Researcher: The target is a 3-keto-disaccharide hydrolase domain-containing protein from Bacteroidota, possibly just one domain of it.

Target sequence: MKVKILLLVFAVITAGNLRAQKTPKVKYPANKVKSKDWKVLLDKDLTSWEVWTGVPHKSIKNLPEGYQQESNGENKQAVGLGDPFNLFTVRTDDNGEHVLHISGQTFGGLTSLKSYSNYHLTMLFKWGENKYEPRIDKQRDCGLLYHCHGEHGAFWNVWKSCLEFQIQERDFGDLFTLAGTKAKVRVNEQKRWDPTSDRIQKNGKRSFDAESPHGQWTRVDLYVIGDKAIHVTNGVVVLALTDGTSKDGDKLVAGQIQIQSEGAECYAKDICIRPITKFPKRILKAAAL

Starting minibinder: MTKEEIKEILQEAVKDFGSMSKSELRDLAELAGLDEDDQQEVVFRWGFYQEEKAKEMLLSYIK

Co-folded model of the target and the binder:
């Protein structure tokens, strides 16, 4: 009976959403990080980034010049390097701060030019209003990809082999492993991250719905040291992983960062990164690594 | 759950397939007996213009 499954899943989702809407107010950090170790990754011209534009949805009529459709009019090839649809643009907010606008119009990845190792990345994230095919009827979706390696478009012609800090309405902080990348996550029977569990899977759900209400900023913190990573949403450790492994079977040590365009309009700001040699004490204790 | 109960759940779920979440789809794919790799494959086929193939994959494991 679908009702039994839907009722169980809806009950879990509804309870999580009620807690997210009623979570304690999260004090956002200052707009800039006061340390010589921090690097601000967002500037007006996206000079630290390049865009890979995936396969355009068939609803898009203004295809780039020279784009080769299939004989039946379908699109199967990525557009490639470049952003002909302006999926990723930088705006200036009322405080004079740079804000990344992600249109969501089609699938793409804003990819860091540099590869990073052993770092703390932080950003503020907010959903917009627009949704696009094929995801008009789906939860708003984005993602923070890290340990990105190998070729552009290795995953569904749009993203690299990587680990994903999932950014989806009500599922903020889940782990996905893309294009042959692997990891280990301890999970309970509901597949939520549980560091006390003996059950290990290569994907897992965040333990707690710490996402801010729609239209408000959610703080994202990602800690990466070698093949270990910790997902933090609004100051709550919601998932930790170990044994990150590349598509080629090697221990993950470094990789690029990608931010997704995946059908939903969204915004990001205060995207900053710093090197670390160890996880902060409170984060490490909460992650139980 | 019996195999017949699982079959009924899967057949009903695919009627509203487009409105599910990635998290719900992972749970459904596990219920269908798919391993972790195939669970992820169903989720991404569903999200990447291949919903009918995702349905076929999900239902093929209960035959």
């Amino acid at each position: 009976m679908k009702v039994k499954i839907l009722l169980l899943v809806f009950a879990v989702i509804t309870a999580g959403n009620l807690r997210a809407q009623k979570t304690p107010k999260v004090k956002y950090p200052a707009n800039k990080v006061k340390s010589k170790d921090w690097k601000v990754l967002l500037d007006k011209d996206l000079t630290s980034w390049e865009v890979w534009t995936g396969v355009p949805h068939k609803s898009i009529k203004n295809l780039p010049e020279g784009y080769q459709q299939e004989s039946n009019g379908e699109n199967k090839q990525a557009v490639g390097l470049g952003d002909p649809f302006n999926l990723f643009t930088v705006r200036t907010d009322d405080n004079g701060e740079h804000v990344l606008h992600i249109s969501g119009q089609t699938f793409g990845g804003l990819t860091s030019l540099k590869s990073y190792s052993n770092y703390h990345l932080t950003m503020l994230f907010k959903w917009g209003e627009n949704k696009y095919e094929p995801r008009i009827d789906k939860q708003r979706d984005c993602g923070l990809l890290y340990h990105c390696h190998g070729e552009h478009g290795a995953f569904w012609n749009v993203w690299k082999s990587c680990l994903e800090f999932q950014i989806q309405e009500r599922d903020f902080g889940d782990l996905f492993t893309l294009a042959g990348t692997k990891a280990k996550v301890r999970v309970n029977e509901q597949k939520r991250w549980d560091p006390t569990s003996d059950r290990i899977q290569k994907n897992g759900k965040r333990s707690f719905d710490a996402e801010s209400p729609h239209g408000q900023w959610t703080r994202v913190d990602l800690y990466v040291i070698g093949d270990k990573a910790i997902h933090v949403t609004n100051g709550v450790v919601v998932l930790a992983l170990t044994d990150g492994t590349s598509k080629d079977g090697d221990k993950l040590v470094a990789g690029q960062i990608q931010i997704q365009s995946e059908g939903a309009e969204c915004y990001a700001k205060d995207i900053c990164i710093r090197p670390i040699t160890k996880f902060p004490k409170r984060i490490l204790k909460a992650a139980a690594l | 759950m019996t195999k017949e109960e699982i079959k009924e759940i899967l057949q009903e779920a695919v009627k509203d397939f487009g409105s599910m979440s990635k998290s719900e789809l992972r749970d459904l794919a596990e219920l269908a007996g798919l391993d972790e790799d195939d669970q992820q494959e169903v989720v991404f086929r569903w999200g990447f213009y291949q919903e009918e193939k995702a349905k076929e994959m999900l239902l093929s494991y209960i035959k």

What is the site like?

Modeller: All structures and outcomes here are computed predictions, untested by experiment. Binder helix 2 faces charged target residues, including Asp141, Glu262 and Lys205, while helix 3 covers a hydrophobic patch around Trp156 and Phe176.

Researcher: What does A13M+L31E+Y49V do?

Modeller: It ranks far lower than the start, our baseline. Binder Ala13 and Leu31 have no stable target contacts, while loop residue Tyr49 rests against target His57 and Pro134. The variant cannot be placed reliably, and no single replacement can be blamed.

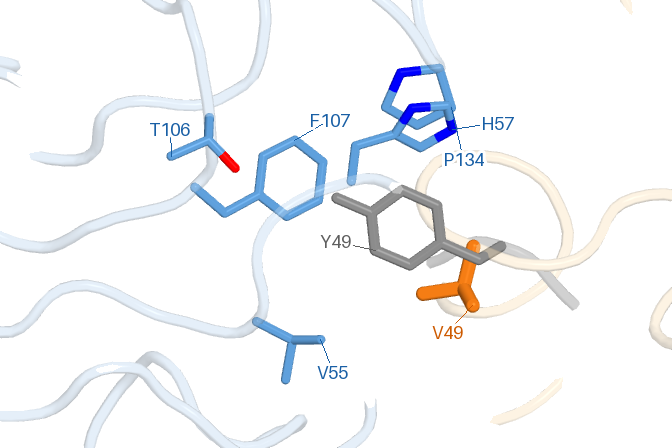
Y49V near target His57 and Pro134, with the old side chain gray, the new one orange and target residues blue. These views use one predicted model apiece and draw its polar contacts as dashes; only those that persist from model to model count as bonds in the text.

Researcher: And I9M+K22H+D37G?

Modeller: Predicted affinity decreases sharply. Binder Lys22, in helix 2, forms salt bridges with target Asp141 and Glu262, Asp37 pairs with target Lys202, and Ile9 is peripheral. Shorter, mostly neutral histidine may suit that acidic spot poorly, but the new contacts are uncertain.

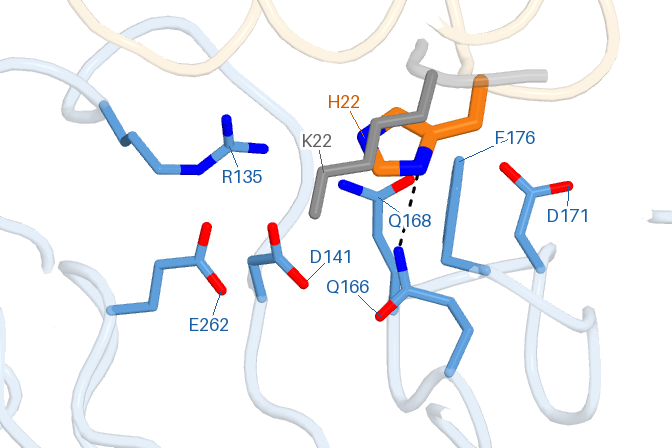
K22H beside target Asp141, Gln168 and Glu262.

Researcher: How does S23Y+L31M fare?

Modeller: It scores far below the baseline. Binder Ser23, in helix 2, hydrogen-bonds to target Lys205. Tyrosine might crowd this spot, though the variant has no dependable placement and Leu31 changes too.

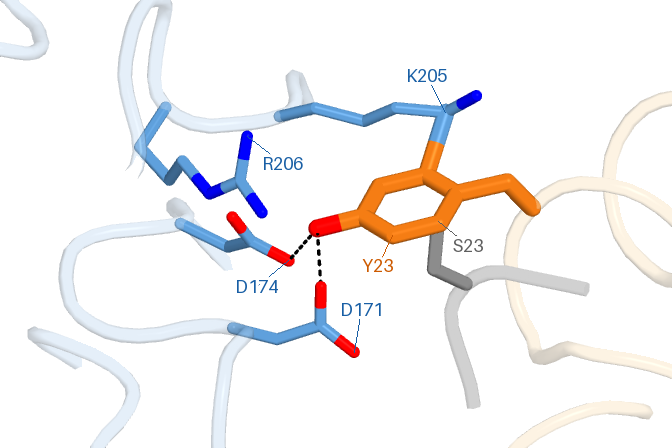
S23Y near target Asp171, Asp174 and Lys205.

Researcher: What about K22R+Q39R?

Modeller: By the model, it is much less likely to bind. Its position on the target is unresolved. Arginine keeps binder Lys22's charge but may fit the acidic spot badly. In helix 3, it also puts a positive charge where Gln39 hydrogen-bonds to target Lys191, so either replacement could hurt.

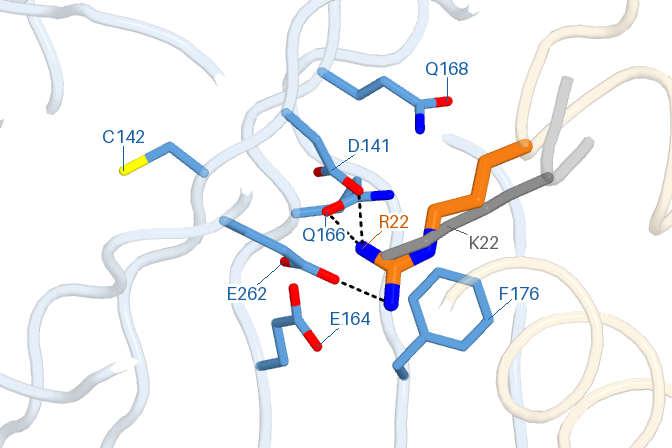
K22R among target Asp141, Gln166 and Glu262.

Researcher: What happens with G18N+S21T?

Modeller: This ranks higher and becomes the baseline. Binder Gly18 and Ser21, in the loop before helix 2, only graze the target. Asn18 now lies against target Asp137 and hydrogen-bonds to Lys138, while Thr21 meets target Gln168 and Arg170 and hydrogen-bonds to Asp171. Nearby, binder Glu24 pairs with target Arg170, and Ser23 switches its hydrogen bond to target Asp174, which loses its salt bridge to binder Arg26. Closer polar contact plausibly helps, though neither replacement is isolated.

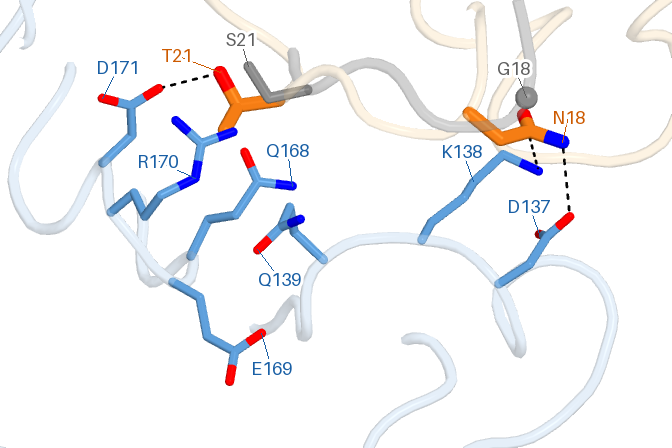
G18N+S21T with target Asp137, Lys138, Arg170 and Asp171.

Researcher: How does E30D+F44T compare?

Modeller: It ranks about level, so the baseline stays. Binder Asp30 preserves Glu30's salt bridge to target Lys191. In helix 3, Phe44 touches target Phe155, Trp156, Phe176 and Leu178, whereas the smaller threonine reaches only Phe155 and Trp156.

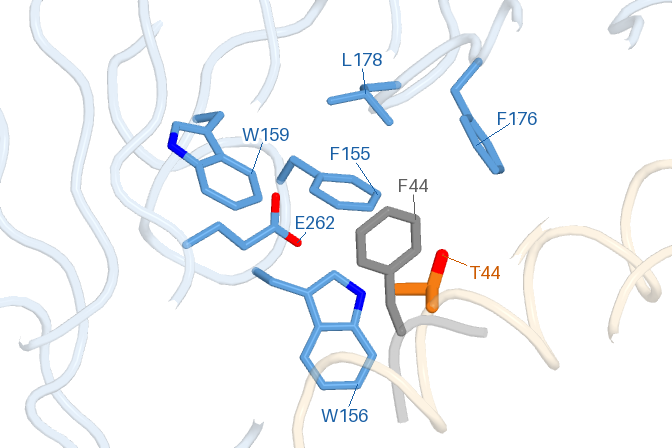
F44T facing target Phe155, Trp156, Phe176 and Leu178.

Researcher: And F44I alone?

Modeller: Predicted affinity decreases greatly. Isoleucine also keeps target Phe155 and Trp156 while losing Phe176 and Leu178, and binder Thr21 slips away from target Gln168 and Arg170. Since threonine gives up the same hydrophobic contacts, their loss alone does not explain the drop.

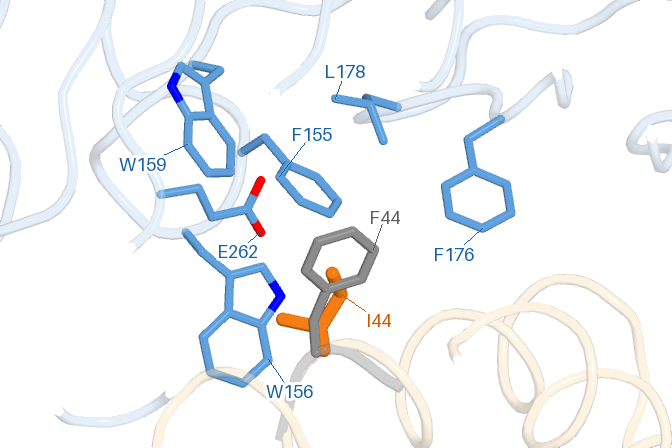
F44I facing target Phe155, Trp156, Phe176 and Leu178.

Researcher: What comes of N18F+E24Y+D27Q?

Modeller: The variant ranks far lower. In the baseline, binder Asn18 hydrogen-bonds to target Lys138, and Glu24 and Asp27 pair with target Arg170 and Lys205. Uncharged replacements may suit these basic partners less well, but no trustworthy arrangement emerges to show it.

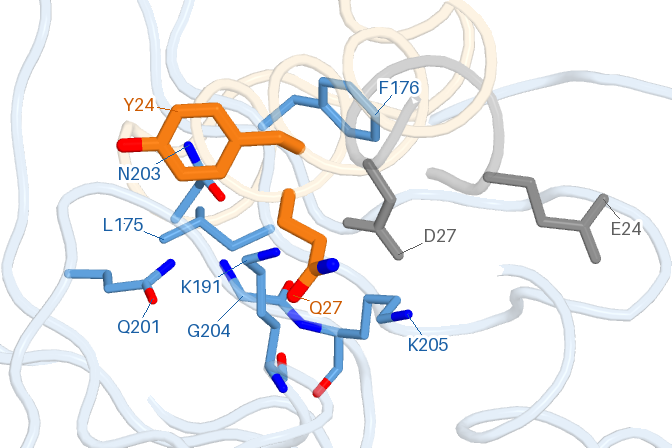
E24Y+D27Q overlaid on the earlier design's pose, near target Lys191 and Lys205.

Researcher: And S23Q+E24D+Y49K?

Modeller: That scores far below the baseline. It alters binder Ser23, bonded to target Asp174; Glu24, paired with target Arg170; and Tyr49, against target His57 and Pro134. Glutamine may be too long or aspartate too short, but the new contacts cannot be read reliably.

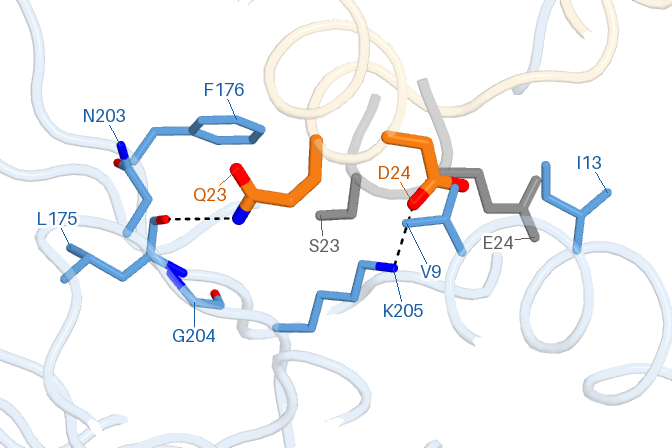
S23Q+E24D near target Ile13, Phe176 and Lys205.

Researcher: What does D37E do?

Modeller: Predicted affinity increases, making this the baseline. Binder Asp37, in helix 3, has a salt bridge to target Lys202, yet the longer glutamate finds no lasting partner. The contacts do not explain the gain.

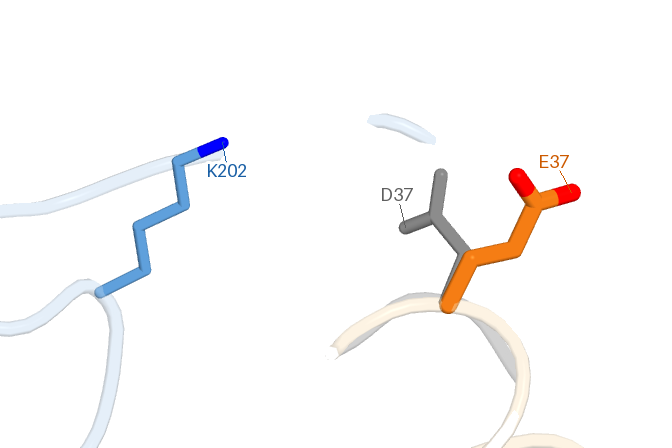
D37E beside target Lys202.

Researcher: How about G47K+F48K?

Modeller: The model makes binding much less likely. In helix 3, binder Gly47 skims target Phe107, Pro134 and Arg135, and Phe48 nestles among target Phe107, Trp156, Val158 and Trp159. Long, charged lysines probably suit this largely hydrophobic surface badly, although the variant's placement is uncertain.

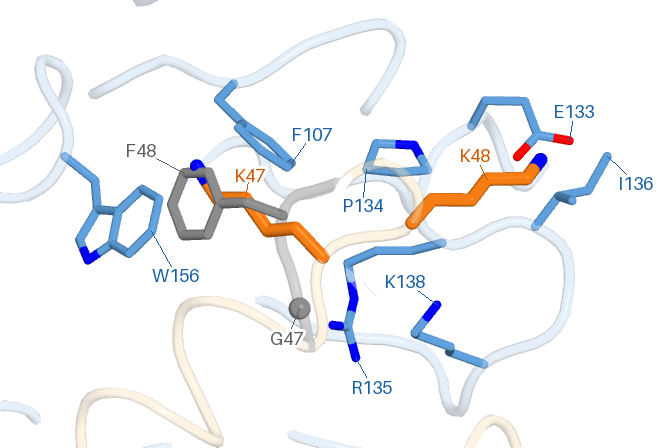
G47K+F48K overlaid on the earlier design's pose, near target Phe107, Pro134 and Trp156.

Researcher: What about S23G+W46H+Y49G?

Modeller: It scores above the baseline and takes its place. Binder position 23 trades serine's hydrogen bond to target Asp174 for one from glycine's backbone to target Asp171. Binder His46 keeps tryptophan's contact with target Lys138 but loses Arg135, and Gly49 only brushes target Pro134, where tyrosine rested. Binder Glu24 also escapes the like charge of target Asp171, though Asn18 loses its hydrogen bond to target Lys138. Smaller residues may let the binder settle better, but the credit cannot be divided.

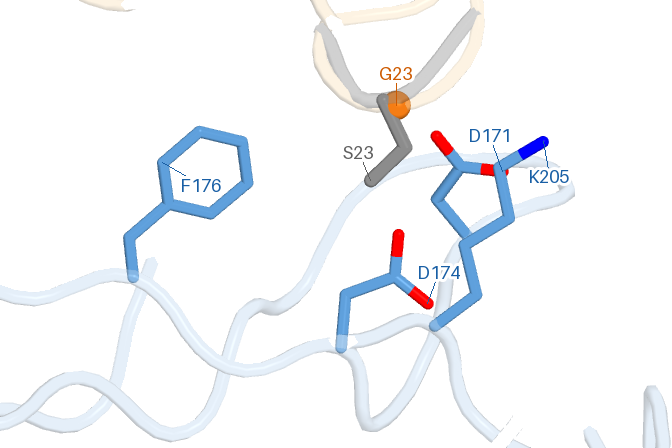
S23G near target Asp171, Asp174 and Lys205.

Researcher: How does S19W+F44L do?

Modeller: It ranks lower. Binder Trp19 retains Ser19's backbone hydrogen bonds to target Gln139 and Arg170 and adds packing against Lys138 and Gln139. Binder Leu44 loses target Phe176 and Leu178, but so does threonine, leaving the cause unclear.

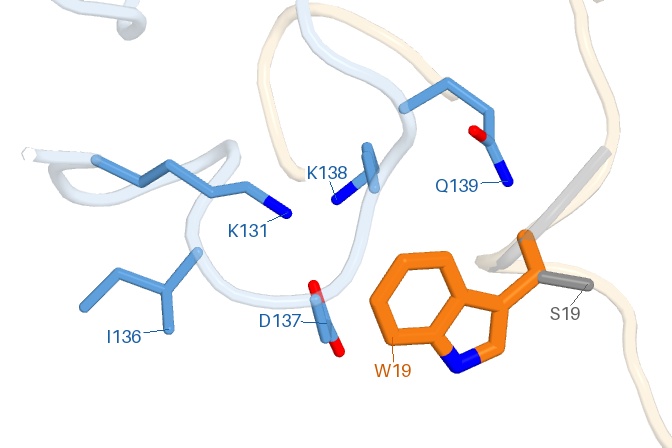
S19W beside target Asp137, Lys138 and Gln139.

Researcher: And D27A+F44T?

Modeller: Predicted affinity is essentially unchanged, and the baseline stands. Binder Ala27 gives up the salt bridge to target Lys205, and Thr44 again reaches only target Phe155 and Trp156. New contacts, from binder Ile9 to target Leu6 and binder Glu30 to target Gln201, may compensate.

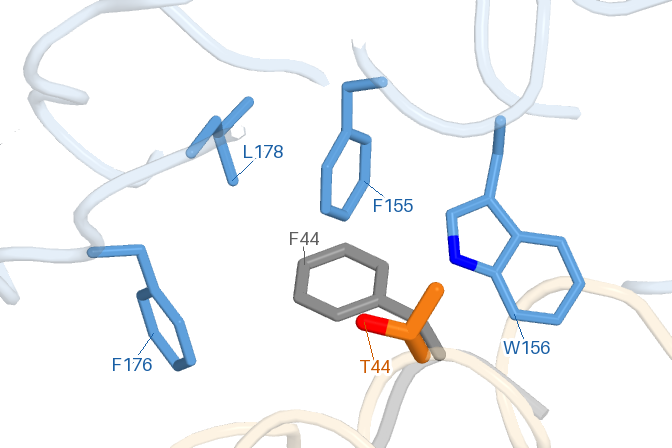
F44T with target Phe155, Trp156, Phe176 and Leu178.

Researcher: What happens with F44I+F48Q+E51K?

Modeller: It scores far below the baseline, with no reliable bound arrangement. Glutamine removes binder Phe48's ring from the hydrophobic patch, and Lys51, in helix 4, reverses a charge that pairs with target Lys138. Both may hurt, but F44I is already damaging alone in an earlier baseline.

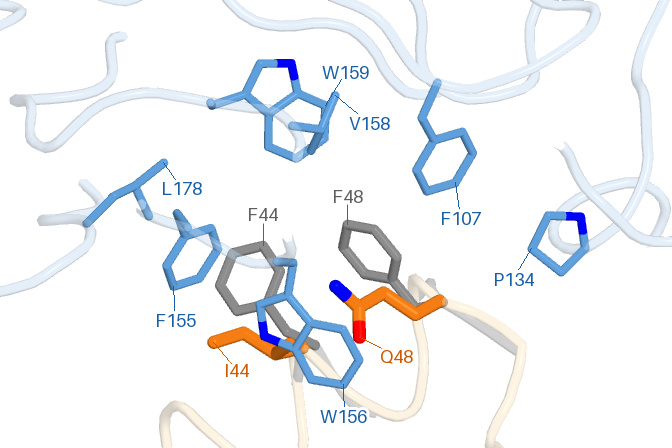
F44I+F48Q overlaid on the earlier design's pose, near target Phe107, Phe155 and Trp156.

Researcher: Which design is best overall?

Modeller: The one carrying G18N+S21T+S23G+D37E+W46H+Y49G. It ranks far higher than the start, and its interface is predicted with confidence.

Final sequence: MTKEEIKEILQEAVKDFNSMTKGELRDLAELAGLDEEDQQEVVFRHGFGQEEKAKEMLLSYIK

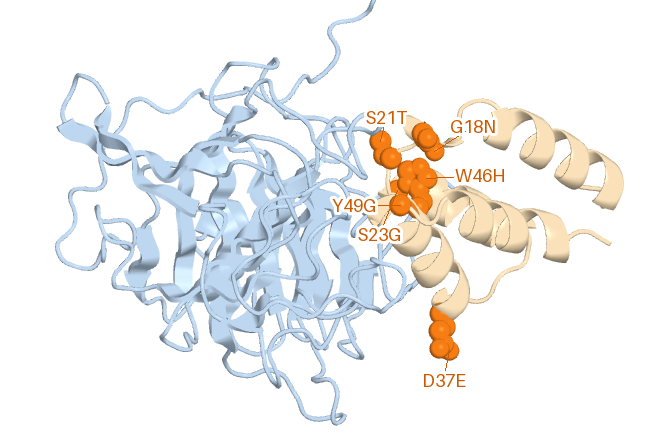
The final complex, with the target pale blue, the binder pale orange and side chains that differ from the start as orange spheres.

Researcher: What does this target want from a binder?

Modeller: The predictions favor compact polar residues at binder positions 18 and 21, hydrogen-bonding around target Asp137 and Asp171, and glycine at 23. They favor keeping binder Lys22 against target Asp141 and Glu262, and acids at 24, 30 and 51 opposite target Arg170, Lys191 and Lys138. Binder Phe44 and Phe48 cover the hydrophobic patch. Threonine appears tolerable at 44, and positions 46 and 49 can do without large aromatics. Glutamate is preferred at 37, for no evident reason.

The clearest thing to avoid is isoleucine at 44. The predictions also disfavor replacing Lys22, adding bulk at 23 and making 48 polar or charged, though those lessons come only from combined replacements.